# Minibinder interactions with a phasin domain-containing protein

Target, phasin domain-containing protein: MNQDMINKANRLNETLFTQFSKAAEMQMNAFRRYADVAMDQARKVSEVRDLDGLKQLTTDQAETLKSLSDQFTQDWKAWQDYFSETRDQVQKVFEQDSSEPAKEKSPAAKASGSKSAA

Starting binder: MSKKTKKVLNKLKKINLKAYFAIANFMFRALMISSGGSGSEEAKELQRETKEAFEKLQREIEKLIKILEEED

Predicted starting complex, target first:
Amino acid sequence: MNQDMINKANRLNETLFTQFSKAAEMQMNAFRRYADVAMDQARKVSEVRDLDGLKQLTTDQAETLKSLSDQFTQDWKAWQDYFSETRDQVQKVFEQDSSEPAKEKSPAAKASGSKSAA
Amino acid sequence: MSKKTKKVLNKLKKINLKAYFAIANFMFRALMISSGGSGSEEAKELQRETKEAFEKLQREIEKLIKILEEED
């Protein structure tokens, strides 16, 4: 197996580990945020003692649900950015190995995702 | 105390569980999309499904708010 194939395999492996680590961090951060909200809501439920407390909890929960929906929207955008970045990083590994292409003058590493669905 | 109050409290607990399951489903499917390659249509459907789940839960809570206002 020649040196170019070994170098490409090593860089691809490094890129994939980096991107998997990033996805794992995003999942853990999102889970922690959602778990904190769930635990706070559970504590508030345990503190309900009368009708007035239940009315307040129900209103607070409605606001919390809207906040979760907003957080979901932000998390979805982060995942879309992650999908695009992963594709670009993988593509960069293969383009860096082709150091002599006459057509590779454009900055493909940053703008190469234009064909992908948004 | 009242049976009605406990019934509303139980419904709030179910809404919390449904919200958690909607989030878990989103997180799981987003990871599957990322590992399975391009899925622009799958990604849009996931966003729509999750948004609709939250909107449904919001409407359920609004009904409970109205019930509780009638108690007082």

All structures and effects on binding described here were computational predictions, not measurements.

## Contacts along the two binder helices

L31I/Q47F/L68M was likely on par with the starting binder, which remained the template, the design on which further changes were made. In helix 2, binder Phe47 kept the packing of Gln47 against target Phe72 and Trp76, trading a hydrogen bond to Trp76 for contact with Thr73. Binder Met68 reached target Leu51 but left Thr58, and Ile31 settled against target Gln27. These exchanges may have roughly cancelled.

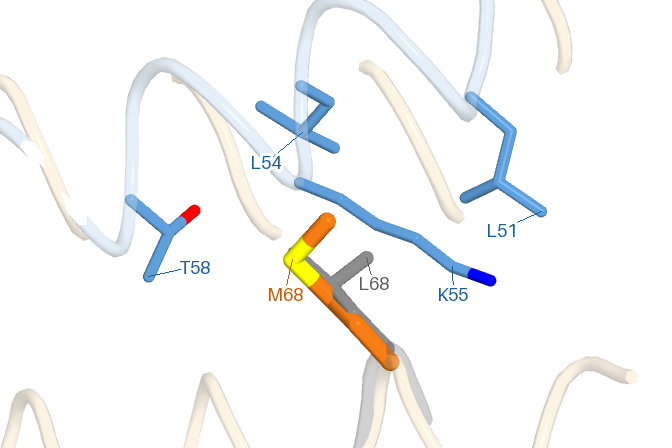
L68M beside target Leu51, Leu54, Lys55 and Thr58, with the old side chain gray, the new one orange and target residues blue. The close-ups each come from a single predicted structure, whose polar contacts are dashed; only those that persist from model to model count as bonds in the text.

Following N16Q/A24G, the binder was predicted to bind more tightly, and this design became the template. In helix 1, Asn16 had hydrogen-bonded to target Gln61, whereas the longer Gln16 lay against target Gln41. Binder position 24 made no lasting contact as either alanine or glycine. The contacts did not explain the gain.

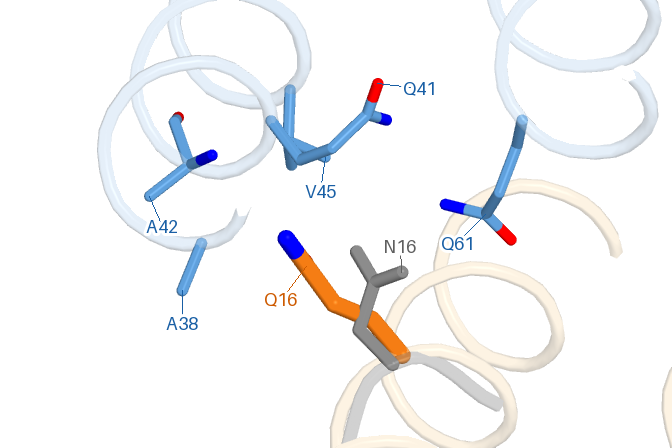
N16Q with target Ala38, Gln41, Ala42, Val45 and Gln61.

Compared with the template, M1Y/L31G/Q47M/I61F was computed to be far worse. No reliable complex emerged, so the new contacts were unknown. Binder Ile61, in helix 2, had nestled among target Thr58, Gln61, Ala62 and Leu65. A ring might have fitted poorly there, and Gly31 might have loosened helix 1, but neither change was isolated.

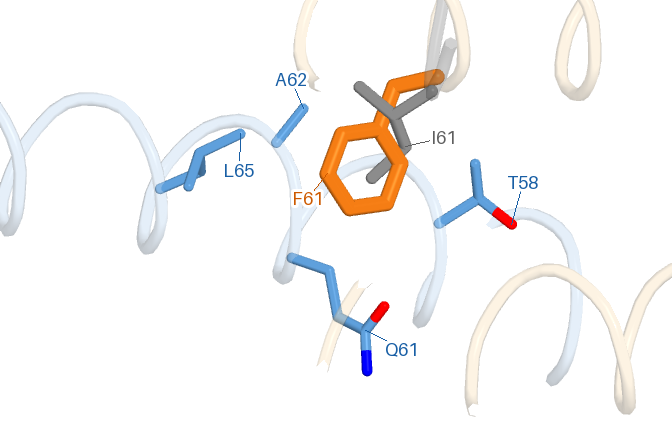
I61F with target Thr58, Gln61, Ala62 and Leu65.

For A19L/L31M/I61A/D72Q, predicted affinity decreased sharply, again without a trustworthy complex. Alanine removed most of the binder side chain at 61, and glutamine removed the charge with which the binder's terminal Asp72 had paired with target Lys55. Binder Ala19 and Leu31 had only grazed the target, making the other losses the more obvious suspects.

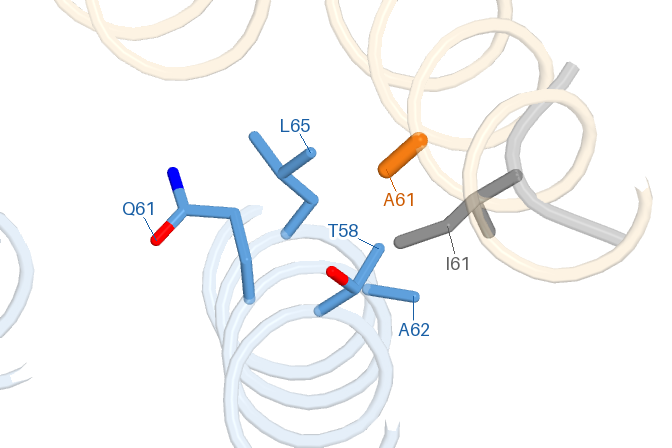
I61A with target Thr58, Gln61, Ala62 and Leu65.

## The surface around target Leu65

L31T/Q47N/F54W/E71Q likely gave a much poorer binder than the template. In helix 2, Phe54 had rested on target Leu68, Ser69 and Phe72; Trp54 packed on Leu65 and hydrogen-bonded to its backbone, but left Phe72. The shorter binder Asn47 hardly reached target Phe72 and Trp76. Binder Thr31 gained a hydrogen bond to target Gln27, while Gln71 stayed on target Leu51. The new polar bonds apparently could not offset weaker packing on the target's aromatic rings.

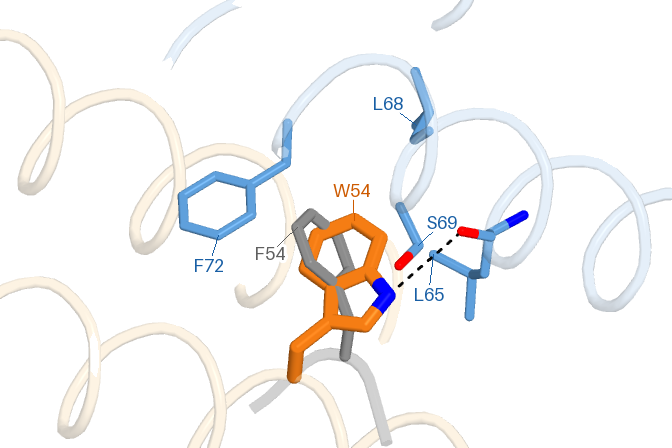
F54W with target Leu65, Leu68, Ser69 and Phe72.

With L57M/L64F, the binder was expected to bind less tightly. These helix 2 positions only brushed target Leu65 and Thr58, respectively, before and after. Elsewhere, binder Phe54 gained target Leu65, but Tyr20 lost target Leu68 and Ile61 lost target Thr58. Any cost was therefore probably indirect.

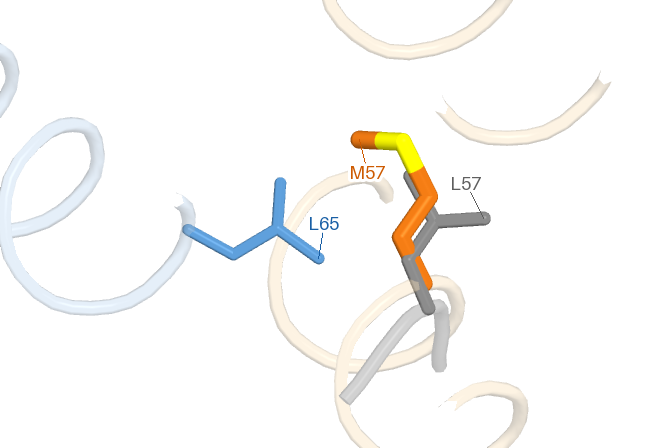
L57M beside target Leu65.

L9F/F28M/F54Y was predicted to be worse than the template. In helix 1, Phe9 extended the Leu9 contact with target Leu54 to Val45, Val48 and Leu57, while Met28 merely skimmed target Gln27. Binder Tyr54, like Trp54 before it, exchanged target Phe72 for Leu65. Larger, more polar rings may have suited this site less well, although both came with other changes.

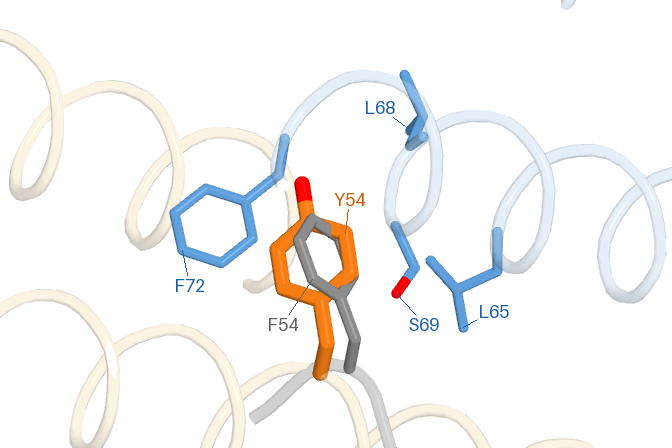
F54Y with target Leu65, Leu68, Ser69 and Phe72.

## The target's aromatic residues and Gln61

M27V/A43G showed decreased predicted affinity. Binder Val27, in helix 1, kept the backbone hydrogen bond to target Gln27 and the packing on Gln27, Phe31 and Tyr34, but lacked methionine's reach to Ala30. In helix 2, Gly43 gave up most of alanine's contact with target Trp76. Less nonpolar surface, together with glycine's low helix propensity, offered a plausible explanation.

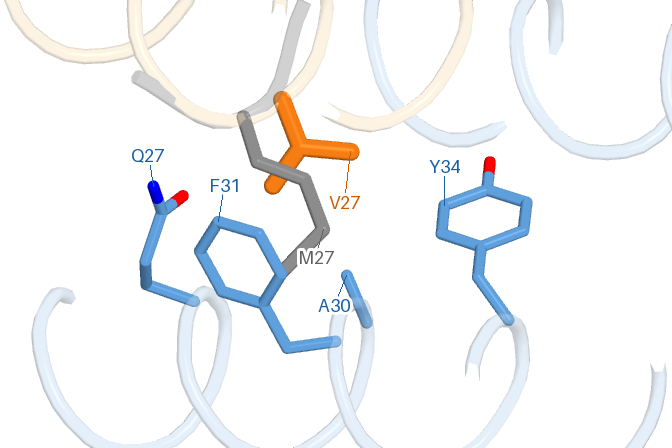
M27V with target Gln27, Ala30, Phe31 and Tyr34.

F26I/I33A/I61Y probably made a much poorer binder. In helix 1, Phe26 had spanned target Phe72, Asp75, Trp76 and Trp79, of which Ile26 retained only Phe72, and Ala33 lost isoleucine's contact with target Phe83. Binder Tyr61 hydrogen-bonded to target Gln61 but left Thr58. Stripping side chains from the aromatic patch may have mattered most, though the changes were not separated.

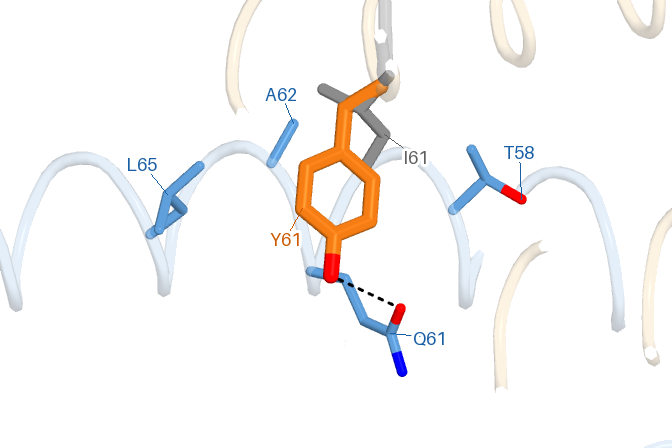
I61Y with target Thr58, Gln61, Ala62 and Leu65.

After K13M/Q47R, the binder was predicted to bind about as tightly as the template, which was retained. Binder Met13 made less contact with target Val45 than lysine had. Binder Arg47 still lay against target Trp76, but without glutamine's hydrogen bond or its contact with Phe72. As with Phe47, that bond appeared dispensable.

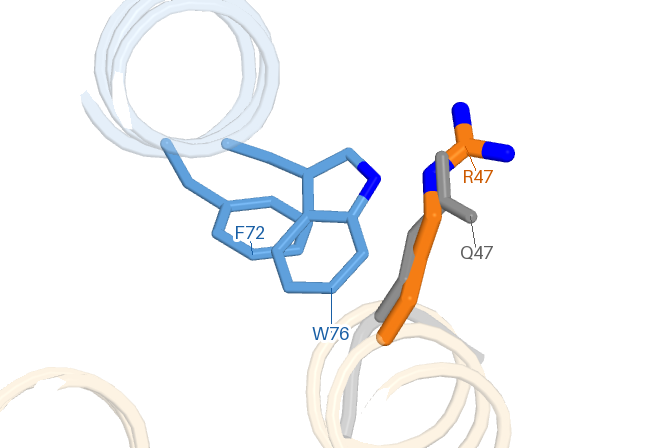
Q47R with target Phe72 and Trp76.

Against the template, L9A/M27I/L31F/I65V was computed to be much worse. The shortened binder residues Ala9 and Val65 largely withdrew from target Leu54 and Thr58, respectively, and Ile27 lost target Ala30, Phe31 and the backbone bond to Gln27. Binder Phe31 did add packing on target Phe20 and Gln27, but this was seemingly outweighed by thinner contacts elsewhere.

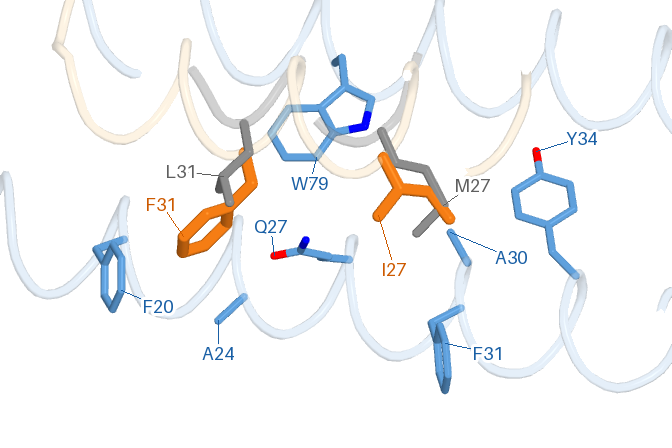
M27I and L31F with target Phe20, Ala24, Gln27, Ala30, Phe31, Tyr34 and Trp79.

For I23L/I61F, predicted affinity fell. Binder Leu23 preserved isoleucine's contacts with target Tyr34 and Leu68. Binder Phe61 lost target Leu65, while Leu12 lost target Gln61 and Phe54 shifted from target Phe72 to Leu65. The bulkier ring at 61 may have disturbed its neighbors, consistent with the poorer predictions for every design that replaced Ile61.

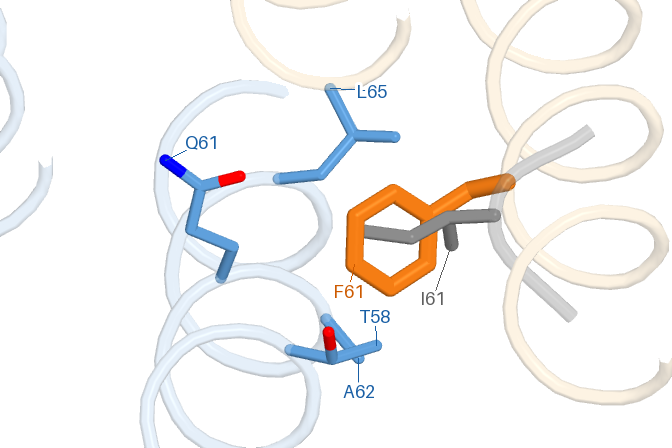
I61F with target Thr58, Gln61, Ala62 and Leu65.

## The binding face of helix 1

M1R/L12S/I15H was likely a far poorer binder, and its placement on the target could not be modelled with confidence. Binder Leu12 had packed on target Leu57, Thr58 and Gln61, and Ile15 had lightly touched target Gln61 and Leu65. Polar replacements may have suited this face badly, and Arg1 risked repulsion from target Arg49, which Met1 had contacted.

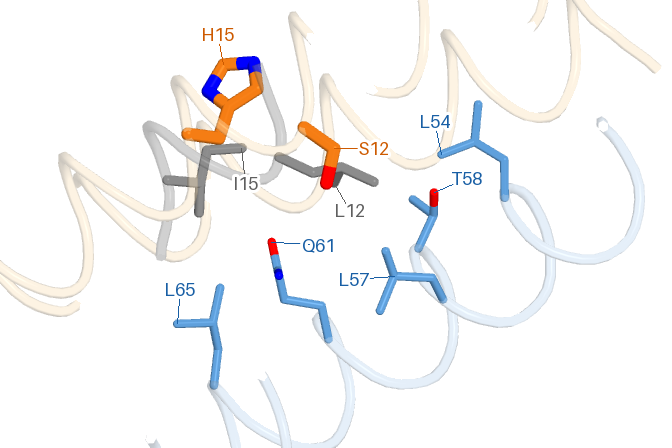
L12S and I15H, laid onto the earlier design's pose, with target Leu54, Leu57, Thr58, Gln61 and Leu65.

Following Y20G/M27I, binding was expected to be about as tight as before, and the template stayed. Binder Gly20 lost tyrosine's packing on target Ala38 and Leu68 and its bond to the Ala38 backbone. Binder Ile27 this time held target Gln27, Ala30 and Phe31 but left Tyr34. New hydrogen bonds, from binder Gln16 to the target Gln41 backbone and from binder Ser34 to target Tyr82, may have compensated.

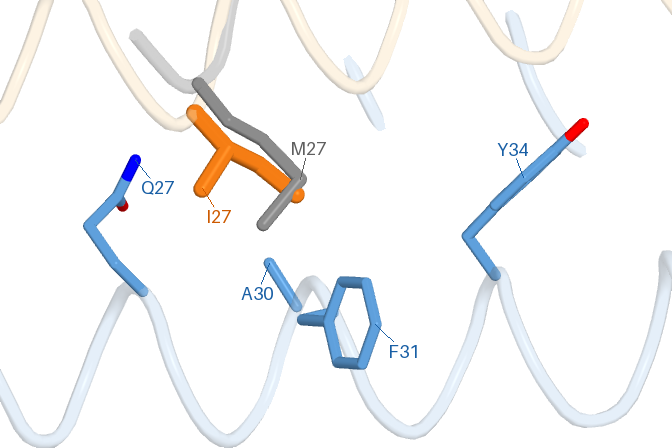
M27I with target Gln27, Ala30, Phe31 and Tyr34.

I23E/I33V was predicted to be worse than the template. Binder Glu23 hydrogen-bonded to target Tyr34, but abandoned Leu68 and brought a negative charge close to Asp75. Binder Val33 fell short of target Phe83, and Tyr20 lost target Ala38 and Leu68. Charge repulsion and reduced nonpolar packing could both have contributed.

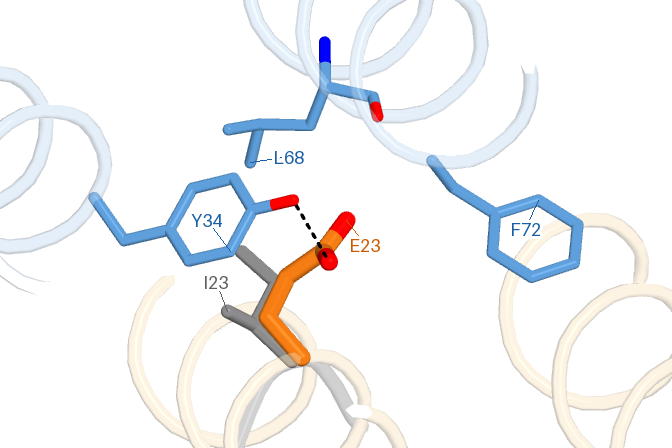
I23E with target Tyr34, Leu68 and Phe72.

L9A/L12D/E71S/D72Y showed greatly decreased predicted affinity and yielded no dependable complex. Binder Asp12 introduced a charge where leucine had met target Leu57, and Ala9 shortened the side chain facing target Leu54. Binder Ser71 and Tyr72 replaced the partners of target Leu51 and Lys55. Burying an acid is generally costly, but the changes could not be judged separately.

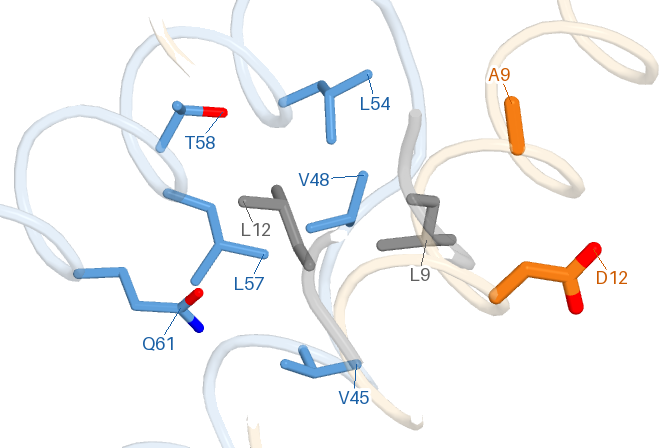
L12D and L9A, laid onto the earlier design's pose, with target Val45, Val48, Leu54, Leu57, Thr58 and Gln61.

## From target Gln61 to Arg87

L12A/A30I/K51M likely gave a better binder and became the template. Binder Ala12 shed leucine's packing but formed a backbone hydrogen bond to target Gln61, so a large side chain was evidently not essential there. In helix 1, Ile30 extended alanine's contact with target Trp79 to Phe83, which binder Ile33 vacated. In helix 2, Met51 packed on target Phe72, which lysine had scarcely reached. Fuller nonpolar coverage of these rings was a plausible source of the gain.

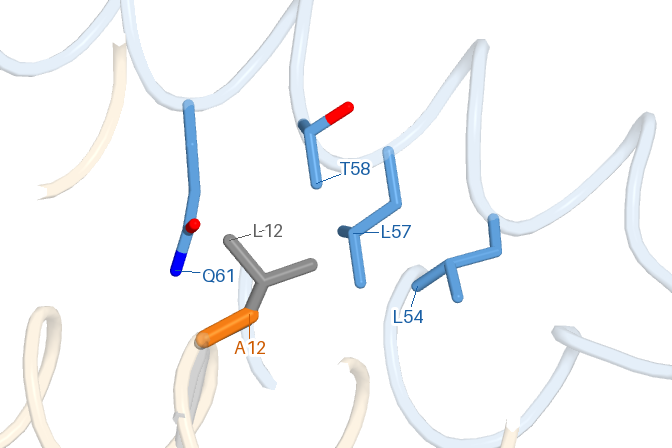
L12A with target Leu54, Leu57, Thr58 and Gln61.

With Q16N/I23L/L31F/S40E, the binder was predicted to bind more tightly still, and all these changes were carried forward. Binder Gln16 had by then only grazed target Gln41 and Gln61; the restored Asn16 hydrogen-bonded to both. Binder Leu23 added target Phe72 to Tyr34 and Leu68, and Phe31 packed on target Phe20, Ala23 and Gln27. In helix 2, Glu40 formed a salt bridge with target Arg87 where serine had lacked a partner. Leu23 and Phe31 had each appeared in poorer designs, so the outcome seemed to depend on the combination.

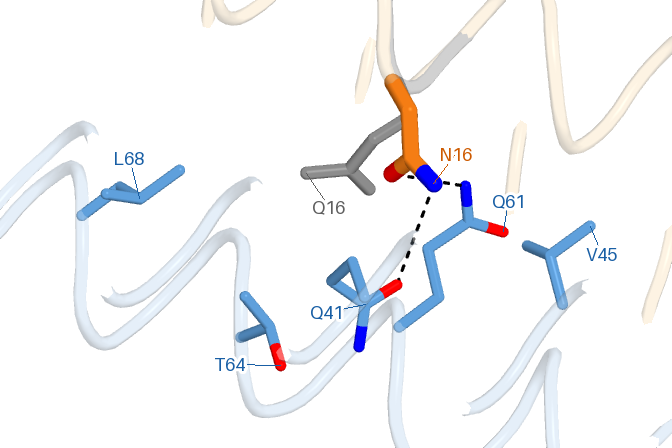
Q16N with target Gln41, Val45, Gln61, Thr64 and Leu68.

Relative to this template, L23Y/E40I/Q58D/L68F was computed to be far worse. Binder Tyr23 hydrogen-bonded to target Asp75 but left Leu68, and Ile40 swapped the salt bridge for packing on target Phe83. In helix 2, Asp58 lost glutamine's bond to the target Ala62 backbone and most of its contact with Leu65. Binder Phe68 reached target Leu51 as binder Glu71 left it. The added nonpolar contacts apparently did not repay the lost interactions.

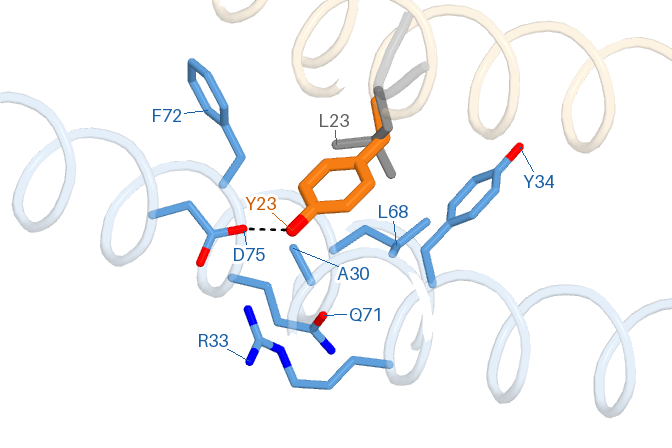
L23Y with target Ala30, Arg33, Tyr34, Leu68, Gln71, Phe72 and Asp75.

## The complete interface

The best design came from Q16N/I23L/L31F/S40E and differed from the start by L12A/I23L/A24G/A30I/L31F/S40E/K51M. It was predicted to bind far better than the starting binder, with a confidently modelled interface.

Final binder: MSKKTKKVLNKAKKINLKAYFALGNFMFRIFMISSGGSGEEEAKELQRETMEAFEKLQREIEKLIKILEEED

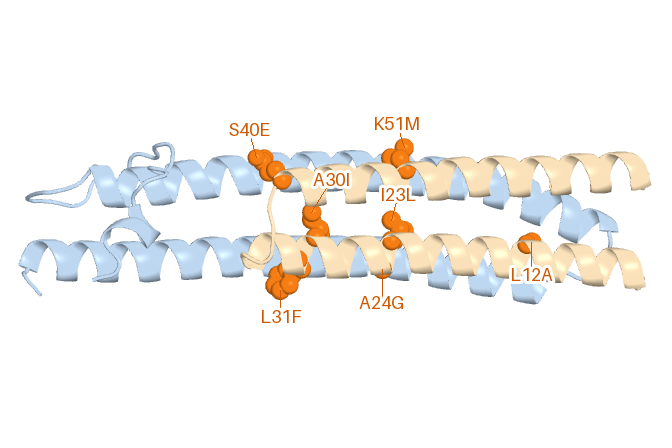
The whole final complex, with the target pale blue, the binder pale orange and side chains that differ from the start as orange spheres.

The predictions favored broad nonpolar coverage of target Phe72, Trp76, Trp79 and Phe83, supplied by binder Phe26, Ile30, Ile33, Ala43 and Met51. Nearby, they favored an aliphatic residue at binder position 23, methionine or isoleucine at 27, and phenylalanine at 54, with Phe31 reaching target Phe20. Toward the binder's termini, Leu9, Ile61, Ile65 and Leu68 covered the target stretch from Leu54 to Leu65. Binder position 12 accepted leucine or alanine, and 47 accepted glutamine, phenylalanine or arginine.

The favored polar contacts joined binder Asn16 to target Gln41 and Gln61, binder Gln58 to the target Ala62 backbone, and binder Glu40 and Asp72 to target Arg87 and Lys55, respectively.

Because changes were always made together, individual preferences remained inferences. On that basis, the predictions argued against polar side chains at binder position 12, acidic or bulky polar ones at 23, larger rings at 54, aromatics or alanine at 61, smaller residues at 9, 26, 33, 43 and 65, and removal of either salt bridge.